# Antibody Fv design against a histidine kinase dimerization/phospho-acceptor domain-containing protein

The target was a histidine kinase dimerization/phospho-acceptor domain-containing protein from Gammaproteobacteria.

Target sequence: KLNPNTTRELTPLVSNLNRLVRSERERYDKYPTTLTDLTHSLKTPLAVMQSTLRSLRGENISVDEAEPVMLEQISRISQQIGYYLHRASMRSG

Starting Fv, numbered sequentially along each chain: VH: EVQLVQSGGDLVQPGGSLRLSCAVSGFTISDYYMTWVRQAPGRGLEWVSLIRRRGTTYYADSVKGRFTISRDNSKNTLYLQMNSLRVEDTAVYYCARAKLTFMASFALDYWGQGTLVTVSS VL: DIQMTQSPSALSASVGDRVTITCQASQDLVYTVNWYQQKPGKAPKLLIYDADKLQTGVPSRFSGGGSGTDFTFTISSLQPEDIATYYCHQGLYLPWTFGQGTKVELK

Backbone model:
Amino acid sequence: KLNPNTTRELTPLVSNLNRLVRSERERYDKYPTTLTDLTHSLKTPLAVMQSTLRSLRGENISVDEAEPVMLEQISRISQQIGYYLHRASMRSG
Amino acid sequence: EVQLVQSGGDLVQPGGSLRLSCAVSGFTISDYYMTWVRQAPGRGLEWVSLIRRRGTTYYADSVKGRFTISRDNSKNTLYLQMNSLRVEDTAVYYCARAKLTFMASFALDYWGQGTLVTVSS
Amino acid sequence: DIQMTQSPSALSASVGDRVTITCQASQDLVYTVNWYQQKPGKAPKLLIYDADKLQTGVPSRFSGGGSGTDFTFTISSLQPEDIATYYCHQGLYLPWTFGQGTKVELK
């Protein structure tokens, strides 16, 4: 039923799985400053978006004034996320 | 050089009317929000009214229906028409330019010299 | 309406002293608090906007900070020409509102 050759053939798969799990843990452990940097870089654009929406809600500014500000901050957030994901990829490669 | 030069302050009786003027140089008035802020003698600052770049107007509840903010773009001049004046409207009135900041809020970066309006019998 | 509460209402300090004024907002303003200086008989002058941004032409001894509902204004080394009343202000929600003012005097 269980073939000794089948057990030997599974050994490389178990070894590869264990290595993959260890690599994921080490990757998270090695890049704490990347997450901190990303958090810091996102604070300002998020704050701008928050104040812009509050300003718009109270009719302090118009939609024409708010929309380009919101789109610019979304673009900045996307760029920051892309930048830090690229840095994380370069470190593991 | 940015300058806001005010005129039109006076002593008036309750129920009277008065028009304040704020002549602007150094920038185009319709490119900015413009505002009026007042300060009763010995008291703090109170926002009165604003006019947006595109002409929409807003008023503090204490003056709504009695005061009208307006501008004449050809003269680069801001006005405040004050009707049905009350003793509690007695104050120094300032015109100011409202700068839209990076945070989508407003700061008052240039002010006129102020003009006194006194309402008494 | 947003209440802006300054503390203290008045203070006395010597030339060279560090002066700190606080402003508490009744609602979260993020960073949107401005600070003005007003000398007797004169119009207010903008010093700080958006909590910590120094207006052009304002000396670097003036600074601001804080966020949310709690904001500070600091003069790092008081000069005789800094004798004035200082106001915090929010320009995020209509009606725009000011603190009641803090009078700074020489000892």

All structures and binding effects described here were computed, not measured.

## 1. VL Trp96Ser

VL Trp96, in CDR-L3, hydrogen-bonded to target loop residue Asn60. Judged against the parent (the best design so far), Trp96Ser greatly diminished predicted binding. No reliable pose emerged, possibly because serine was too short to replace the indole.

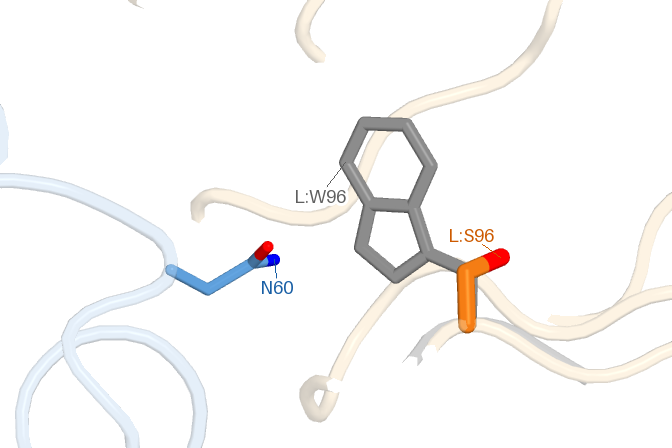
VL Trp96Ser overlaid on the parent's pose near target Asn60, with the old side chain gray, the new one orange and target residues blue. In every panel, a dashed line is a polar contact in that particular model; the text goes by what most predictions agree on, which may be fewer bonds.

## 2. VL Tyr93Phe

VL Tyr93, in CDR-L3, packed against target helix residue Arg54. Tyr93Phe was probably indistinguishable from the parent in modelled binding. Phenylalanine kept that packing, suggesting the hydroxyl was dispensable, although VH Arg52 lost its hydrogen bond to the target Ile61 backbone.

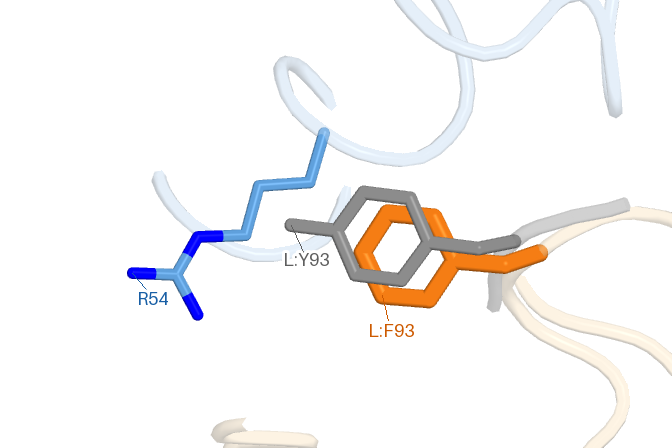
VL Tyr93Phe beside target Arg54.

## 3. VL Leu92Arg

VL Leu92, in CDR-L3, lay against target Ser51 and Ser55, and its backbone hydrogen-bonded to Asn60. Leu92Arg badly hurt predicted binding. The mutant could not be placed with confidence; a long cation may have fitted poorly so near target Arg54.

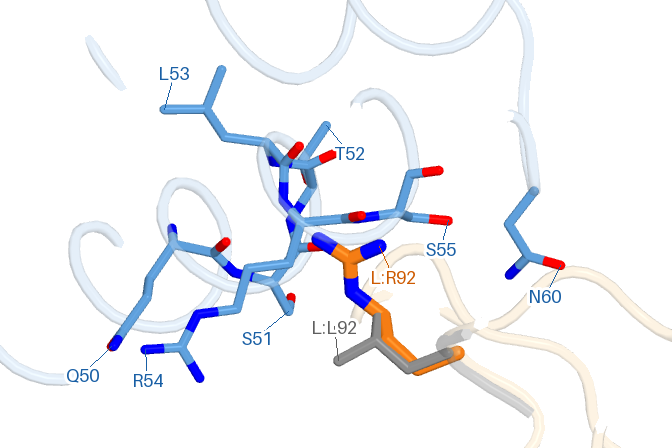
VL Leu92Arg overlaid on the parent's pose, with target Gln50 through Ser55 and Asn60.

## 4. VL Tyr93Glu

Tyr93Glu replaced the VL ring lying on target Arg54 with an acid. The model suggested that affinity stayed about where it was. Glutamate formed salt bridges with target Arg54 and Arg57, but VL Asp28 lost its salt bridge and packing with Arg54, and VH Phe102 left target Val48. Gains and losses may have cancelled.

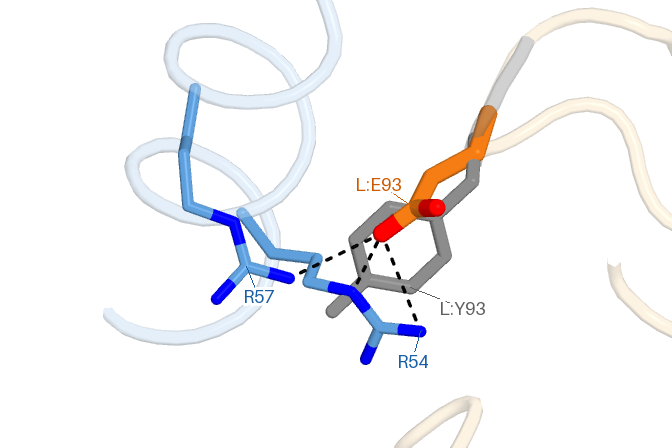
VL Tyr93Glu with target Arg54 and Arg57.

## 5. VL Thr32Arg

VL Thr32, in CDR-L1, only grazed target Ser51. Carrying Thr32Arg, the binder had a much weaker predicted interaction than the parent. No dependable pose was found, perhaps because arginine lacked room against the helix.

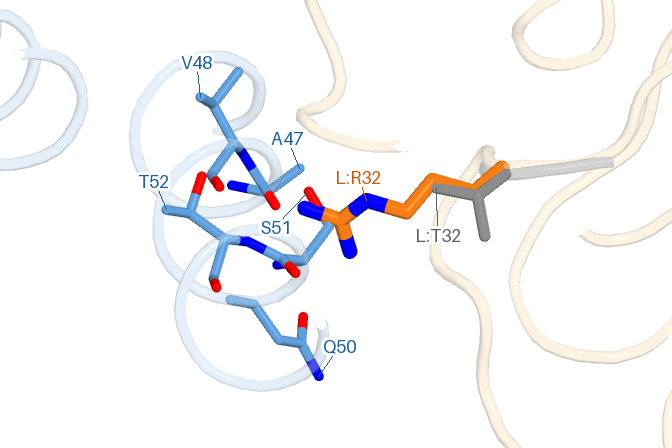
VL Thr32Arg overlaid on the parent's pose, with target Ala47, Val48, Gln50, Ser51 and Thr52.

## 6. VH Phe106Asn

VH Phe106, in CDR-H3, packed on target Asn60 and Ile61. Under Phe106Asn, predicted affinity went up, and this mutant became the parent.

The new amide hydrogen-bonded to target Asn60, as did the VH Ala104 backbone. VH Leu100 now packed on target Ile61, and VH Met103 on Ser51. VH Arg53 lost its packing on target Glu65, and the VL Asp28 and Leu92 backbones lost hydrogen bonds to target Arg54 and Asn60, respectively. A smaller, polar residue plausibly suited Asn60 and let CDR-H3 settle closer.

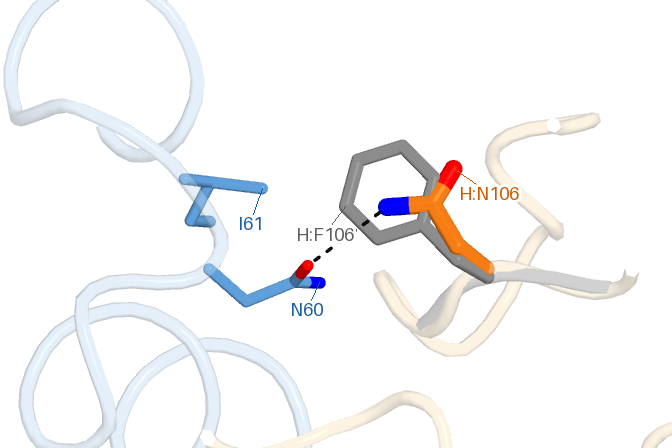
VH Phe106Asn with target Asn60 and Ile61.

## 7. VL Trp96Thr

Trp96Thr replaced the VL indole that hydrogen-bonded to target Asn60. Relative to the new parent, it sharply diminished computed binding. As with serine, no credible pose resulted, suggesting that a small hydroxyl side chain could not supply tryptophan's reach or bulk.

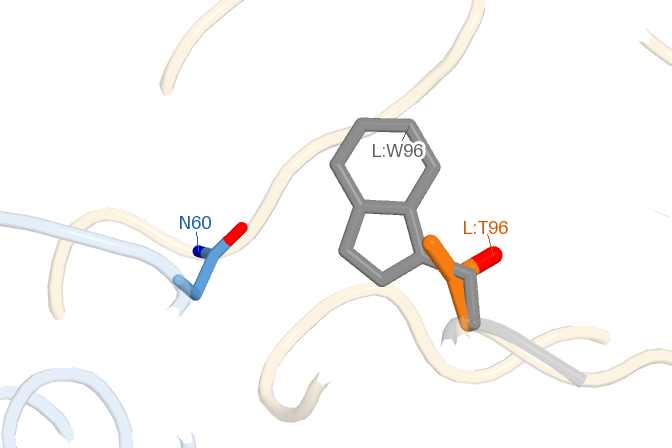
VL Trp96Thr overlaid on the parent's pose near target Asn60.

## 8. VH Met103Tyr

VH Met103, in CDR-H3, packed on target Ala47, Val48 and Ser51, with a backbone hydrogen bond to Ser51. The Met103Tyr mutant was predicted to bind more tightly and became the parent. Tyrosine kept the same contacts, so these alone did not explain the gain. A rigid, flat ring may have covered those small helix residues better.

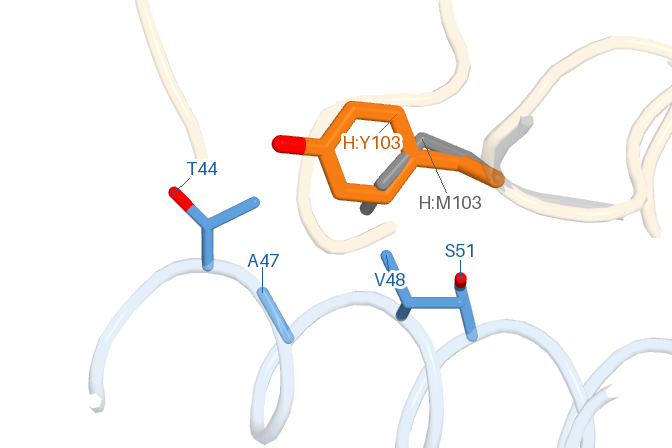
VH Met103Tyr with target Thr44, Ala47, Val48 and Ser51.

## 9. VL Thr32Asn

Thr32Asn put an amide where VL Thr32 had lightly brushed target Ser51. It severely hurt predicted binding.

Asparagine hydrogen-bonded to Ser51, and VL Asp28 and Val30 gained contacts with target Arg54. However, VH Arg52, Leu100 and Ala104 lost contacts with target Ser62, Ile61 and Asn60, respectively. Together with the arginine mutant, this suggested that longer side chains here disturbed the overall fit.

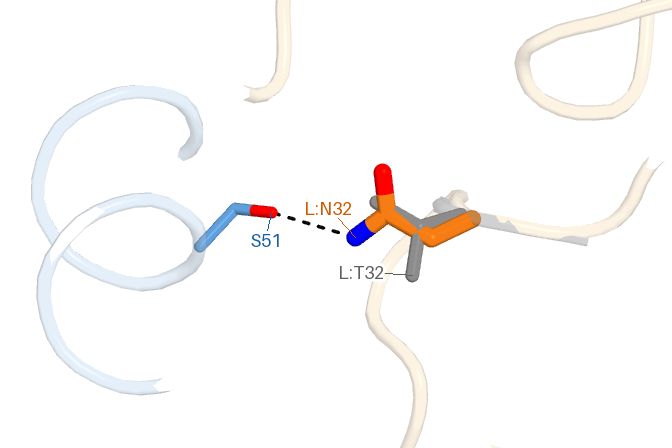
VL Thr32Asn beside target Ser51.

## 10. VL Leu92Gly

In this parent, VL Leu92 rested on target Arg54 and Ser55. The model suggested that Leu92Gly left affinity lower than before.

Glycine made only marginal contact with target Arg54, Ser55 and Asn60. Nearby, VL Asp28 and Tyr93 lost hydrogen bonds to target Gln50 and Arg54, and VL Leu94 came off Asn60, despite some gains elsewhere. Leucine probably filled space that supported its neighbors.

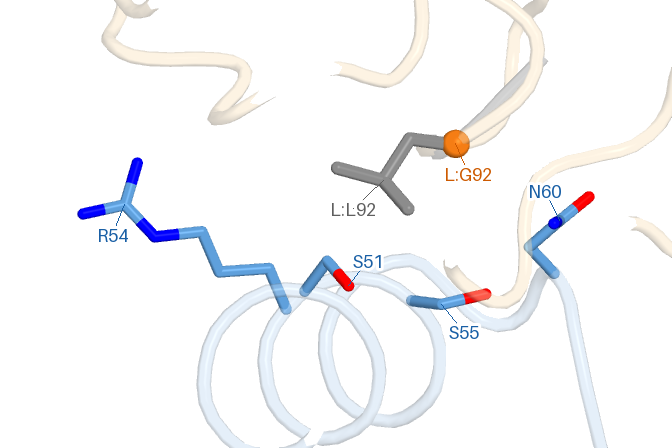
VL Leu92Gly with target Ser51, Arg54, Ser55 and Asn60.

## 11. VH Leu100Ala

VH Leu100, in CDR-H3, packed against target Ile61. With Leu100Ala, the modelled interaction was far weaker than the parent's. The pose was too uncertain to interpret, but alanine may have been too short to cover Ile61 or support its own loop.

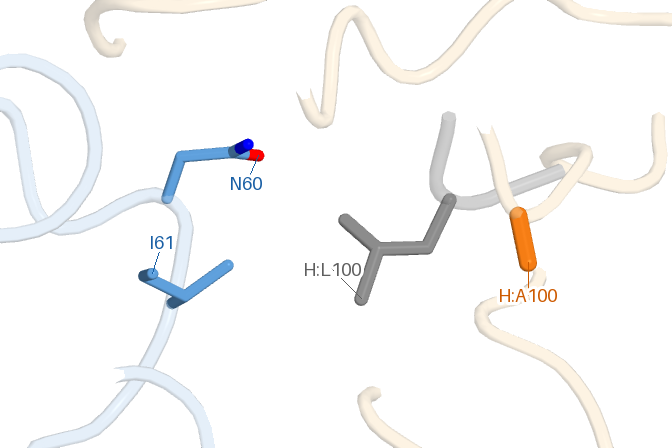
VH Leu100Ala overlaid on the parent's pose, with target Asn60 and Ile61.

## 12. VH Leu100Arg

Leu100Arg placed a long, charged side chain at the same VH contact with target Ile61. Predicted affinity held roughly steady. Arginine kept the packing, presumably through its aliphatic stem, and added a salt bridge to target Glu65 without net benefit. Length seemed to matter more than charge.

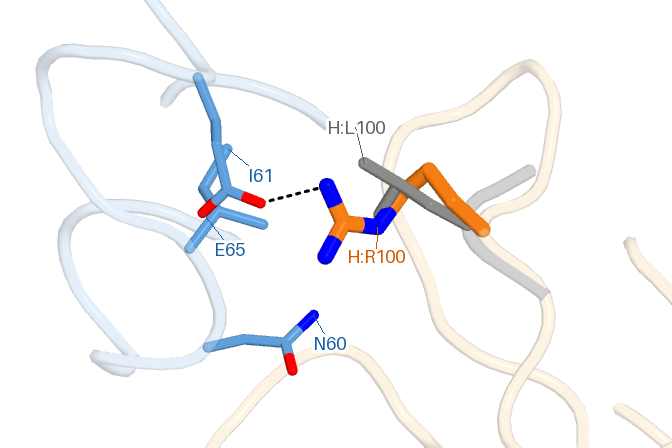
VH Leu100Arg with target Asn60, Ile61 and Glu65.

## 13. VH Tyr103Trp

VH Tyr103 covered target Ala47, Val48 and Ser51, its backbone bonded to Ser51. Compared with the parent, Tyr103Trp conferred greatly diminished predicted binding. No convincing pose was obtained. The fused rings may have been too wide for a site that accepted methionine and tyrosine.

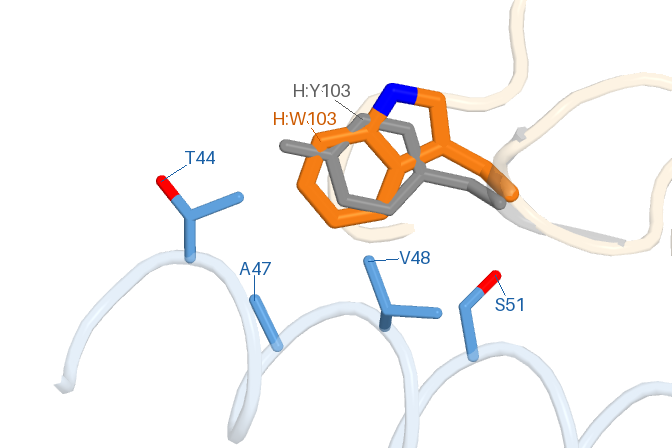
VH Tyr103Trp with target Thr44, Ala47, Val48 and Ser51.

## 14. VH Arg52Lys

VH Arg52, in CDR-H2, hydrogen-bonded to the backbone of target Glu59, Asn60 and Ile61, and packed on Ile61 and Ser62. Arg52Lys was predicted to bind about as tightly as the parent. Lysine kept only the bonds to Glu59 and Asn60, and VH Leu100 lost its Ile61 contact. A cationic donor reaching the loop backbone apparently sufficed.

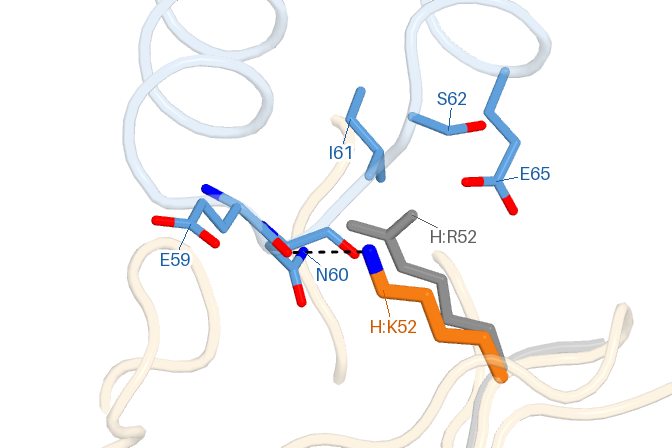
VH Arg52Lys with target Glu59 through Ser62 and Glu65.

## 15. VL Leu92Asn

Leu92Asn swapped the VL leucine on target Arg54 and Ser55 for a polar residue of similar size. It hurt computed binding considerably. The lack of a trustworthy pose left the cause open, though the site seemed to need nonpolar character as well as volume.

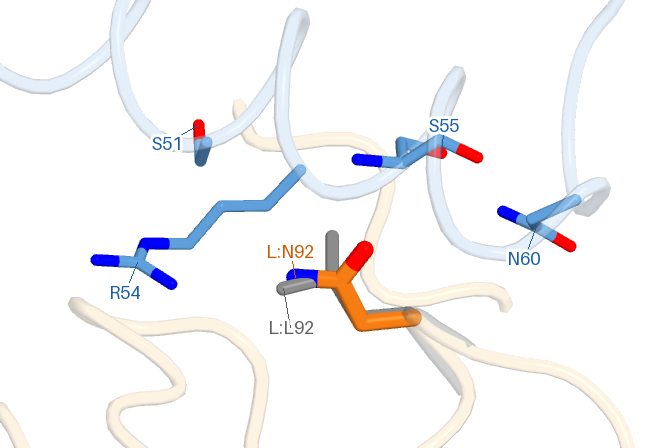
VL Leu92Asn overlaid on the parent's pose, with target Ser51, Arg54, Ser55 and Asn60.

## 16. VL Leu92Tyr

Leu92Tyr put an aromatic ring at the same VL contact with target Arg54 and Ser55. The model put affinity far below the parent's.

Tyrosine packed on target Ser51, Arg54 and Ser55 and hydrogen-bonded to Ser51. VH Arg53 and Leu100 gained packing on target Glu65, but VH Tyr33, Arg52 and Leu100 lost contacts with target Asn60, Ser62 and Ile61, respectively. The larger ring may have shifted VH away from that loop.

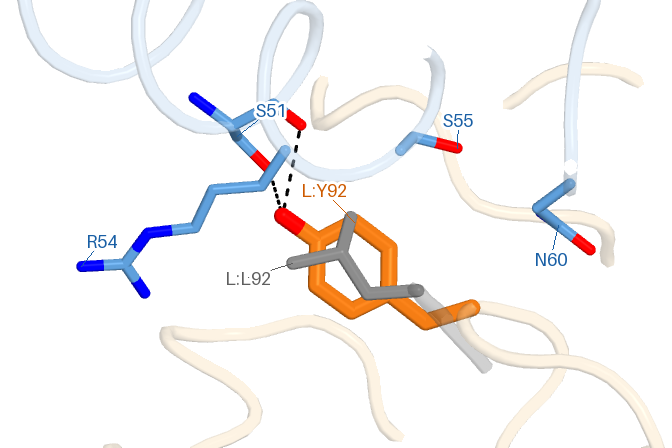
VL Leu92Tyr with target Ser51, Arg54, Ser55 and Asn60.

## 17. VH Tyr58Phe

VH Tyr58, in CDR-H2, scarcely reached target Glu59. Carrying Tyr58Phe, the binder formed a stronger predicted interaction than the parent, and the mutation was kept. Phenylalanine packed on Glu59, perhaps because losing the hydroxyl let the ring approach more closely.

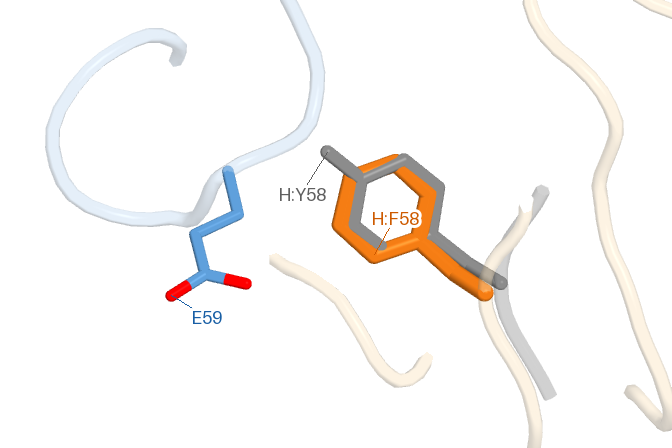
VH Tyr58Phe beside target Glu59.

## The final design and what the target favored

The best design carried VH Tyr58Phe + Met103Tyr + Phe106Asn. It was predicted to bind far better than the start, with moderate confidence in its interface.

Final sequence: VH: EVQLVQSGGDLVQPGGSLRLSCAVSGFTISDYYMTWVRQAPGRGLEWVSLIRRRGTTFYADSVKGRFTISRDNSKNTLYLQMNSLRVEDTAVYYCARAKLTFYASNALDYWGQGTLVTVSS VL: DIQMTQSPSALSASVGDRVTITCQASQDLVYTVNWYQQKPGKAPKLLIYDADKLQTGVPSRFSGGGSGTDFTFTISSLQPEDIATYYCHQGLYLPWTFGQGTKVELK

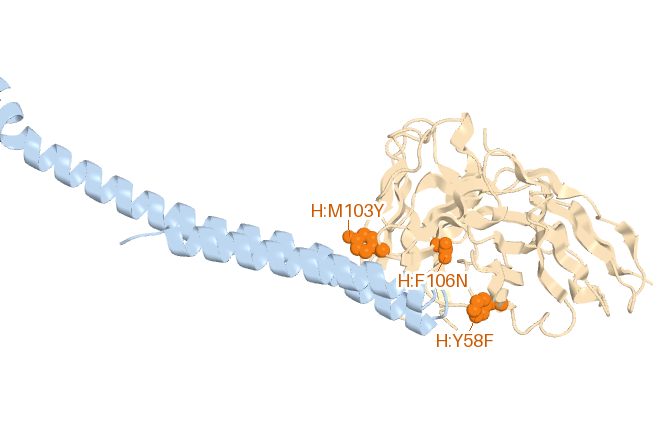
The final complex, with the target pale blue, the binder pale orange and the mutated side chains as orange spheres.

On the target's Glu59–Ser62 loop, the predictions favored hydrogen-bonding partners for Asn60, notably VH Asn106 and VL Trp96. They also favored phenylalanine at VH 58, a long side chain at VH 100, and arginine or lysine at VH 52. VH Tyr33, Arg53 and Arg54 engaged target Glu65 or Asp64, but were not varied.

Along the target's Ala47–Ser55 helix, the predictions favored close shape matching: tyrosine at VH 103, leucine at VL 92 and threonine at VL 32. VL 93 tolerated either an aromatic or an acidic residue.

The changes to avoid were small residues at VL 96 or VH 100, longer ones at VL 32, tryptophan at VH 103, and every tested replacement of VL Leu92. New salt bridges gave no predicted gain, and new hydrogen bonds to target Ser51 came with large predicted losses when VH's hold on the loop loosened.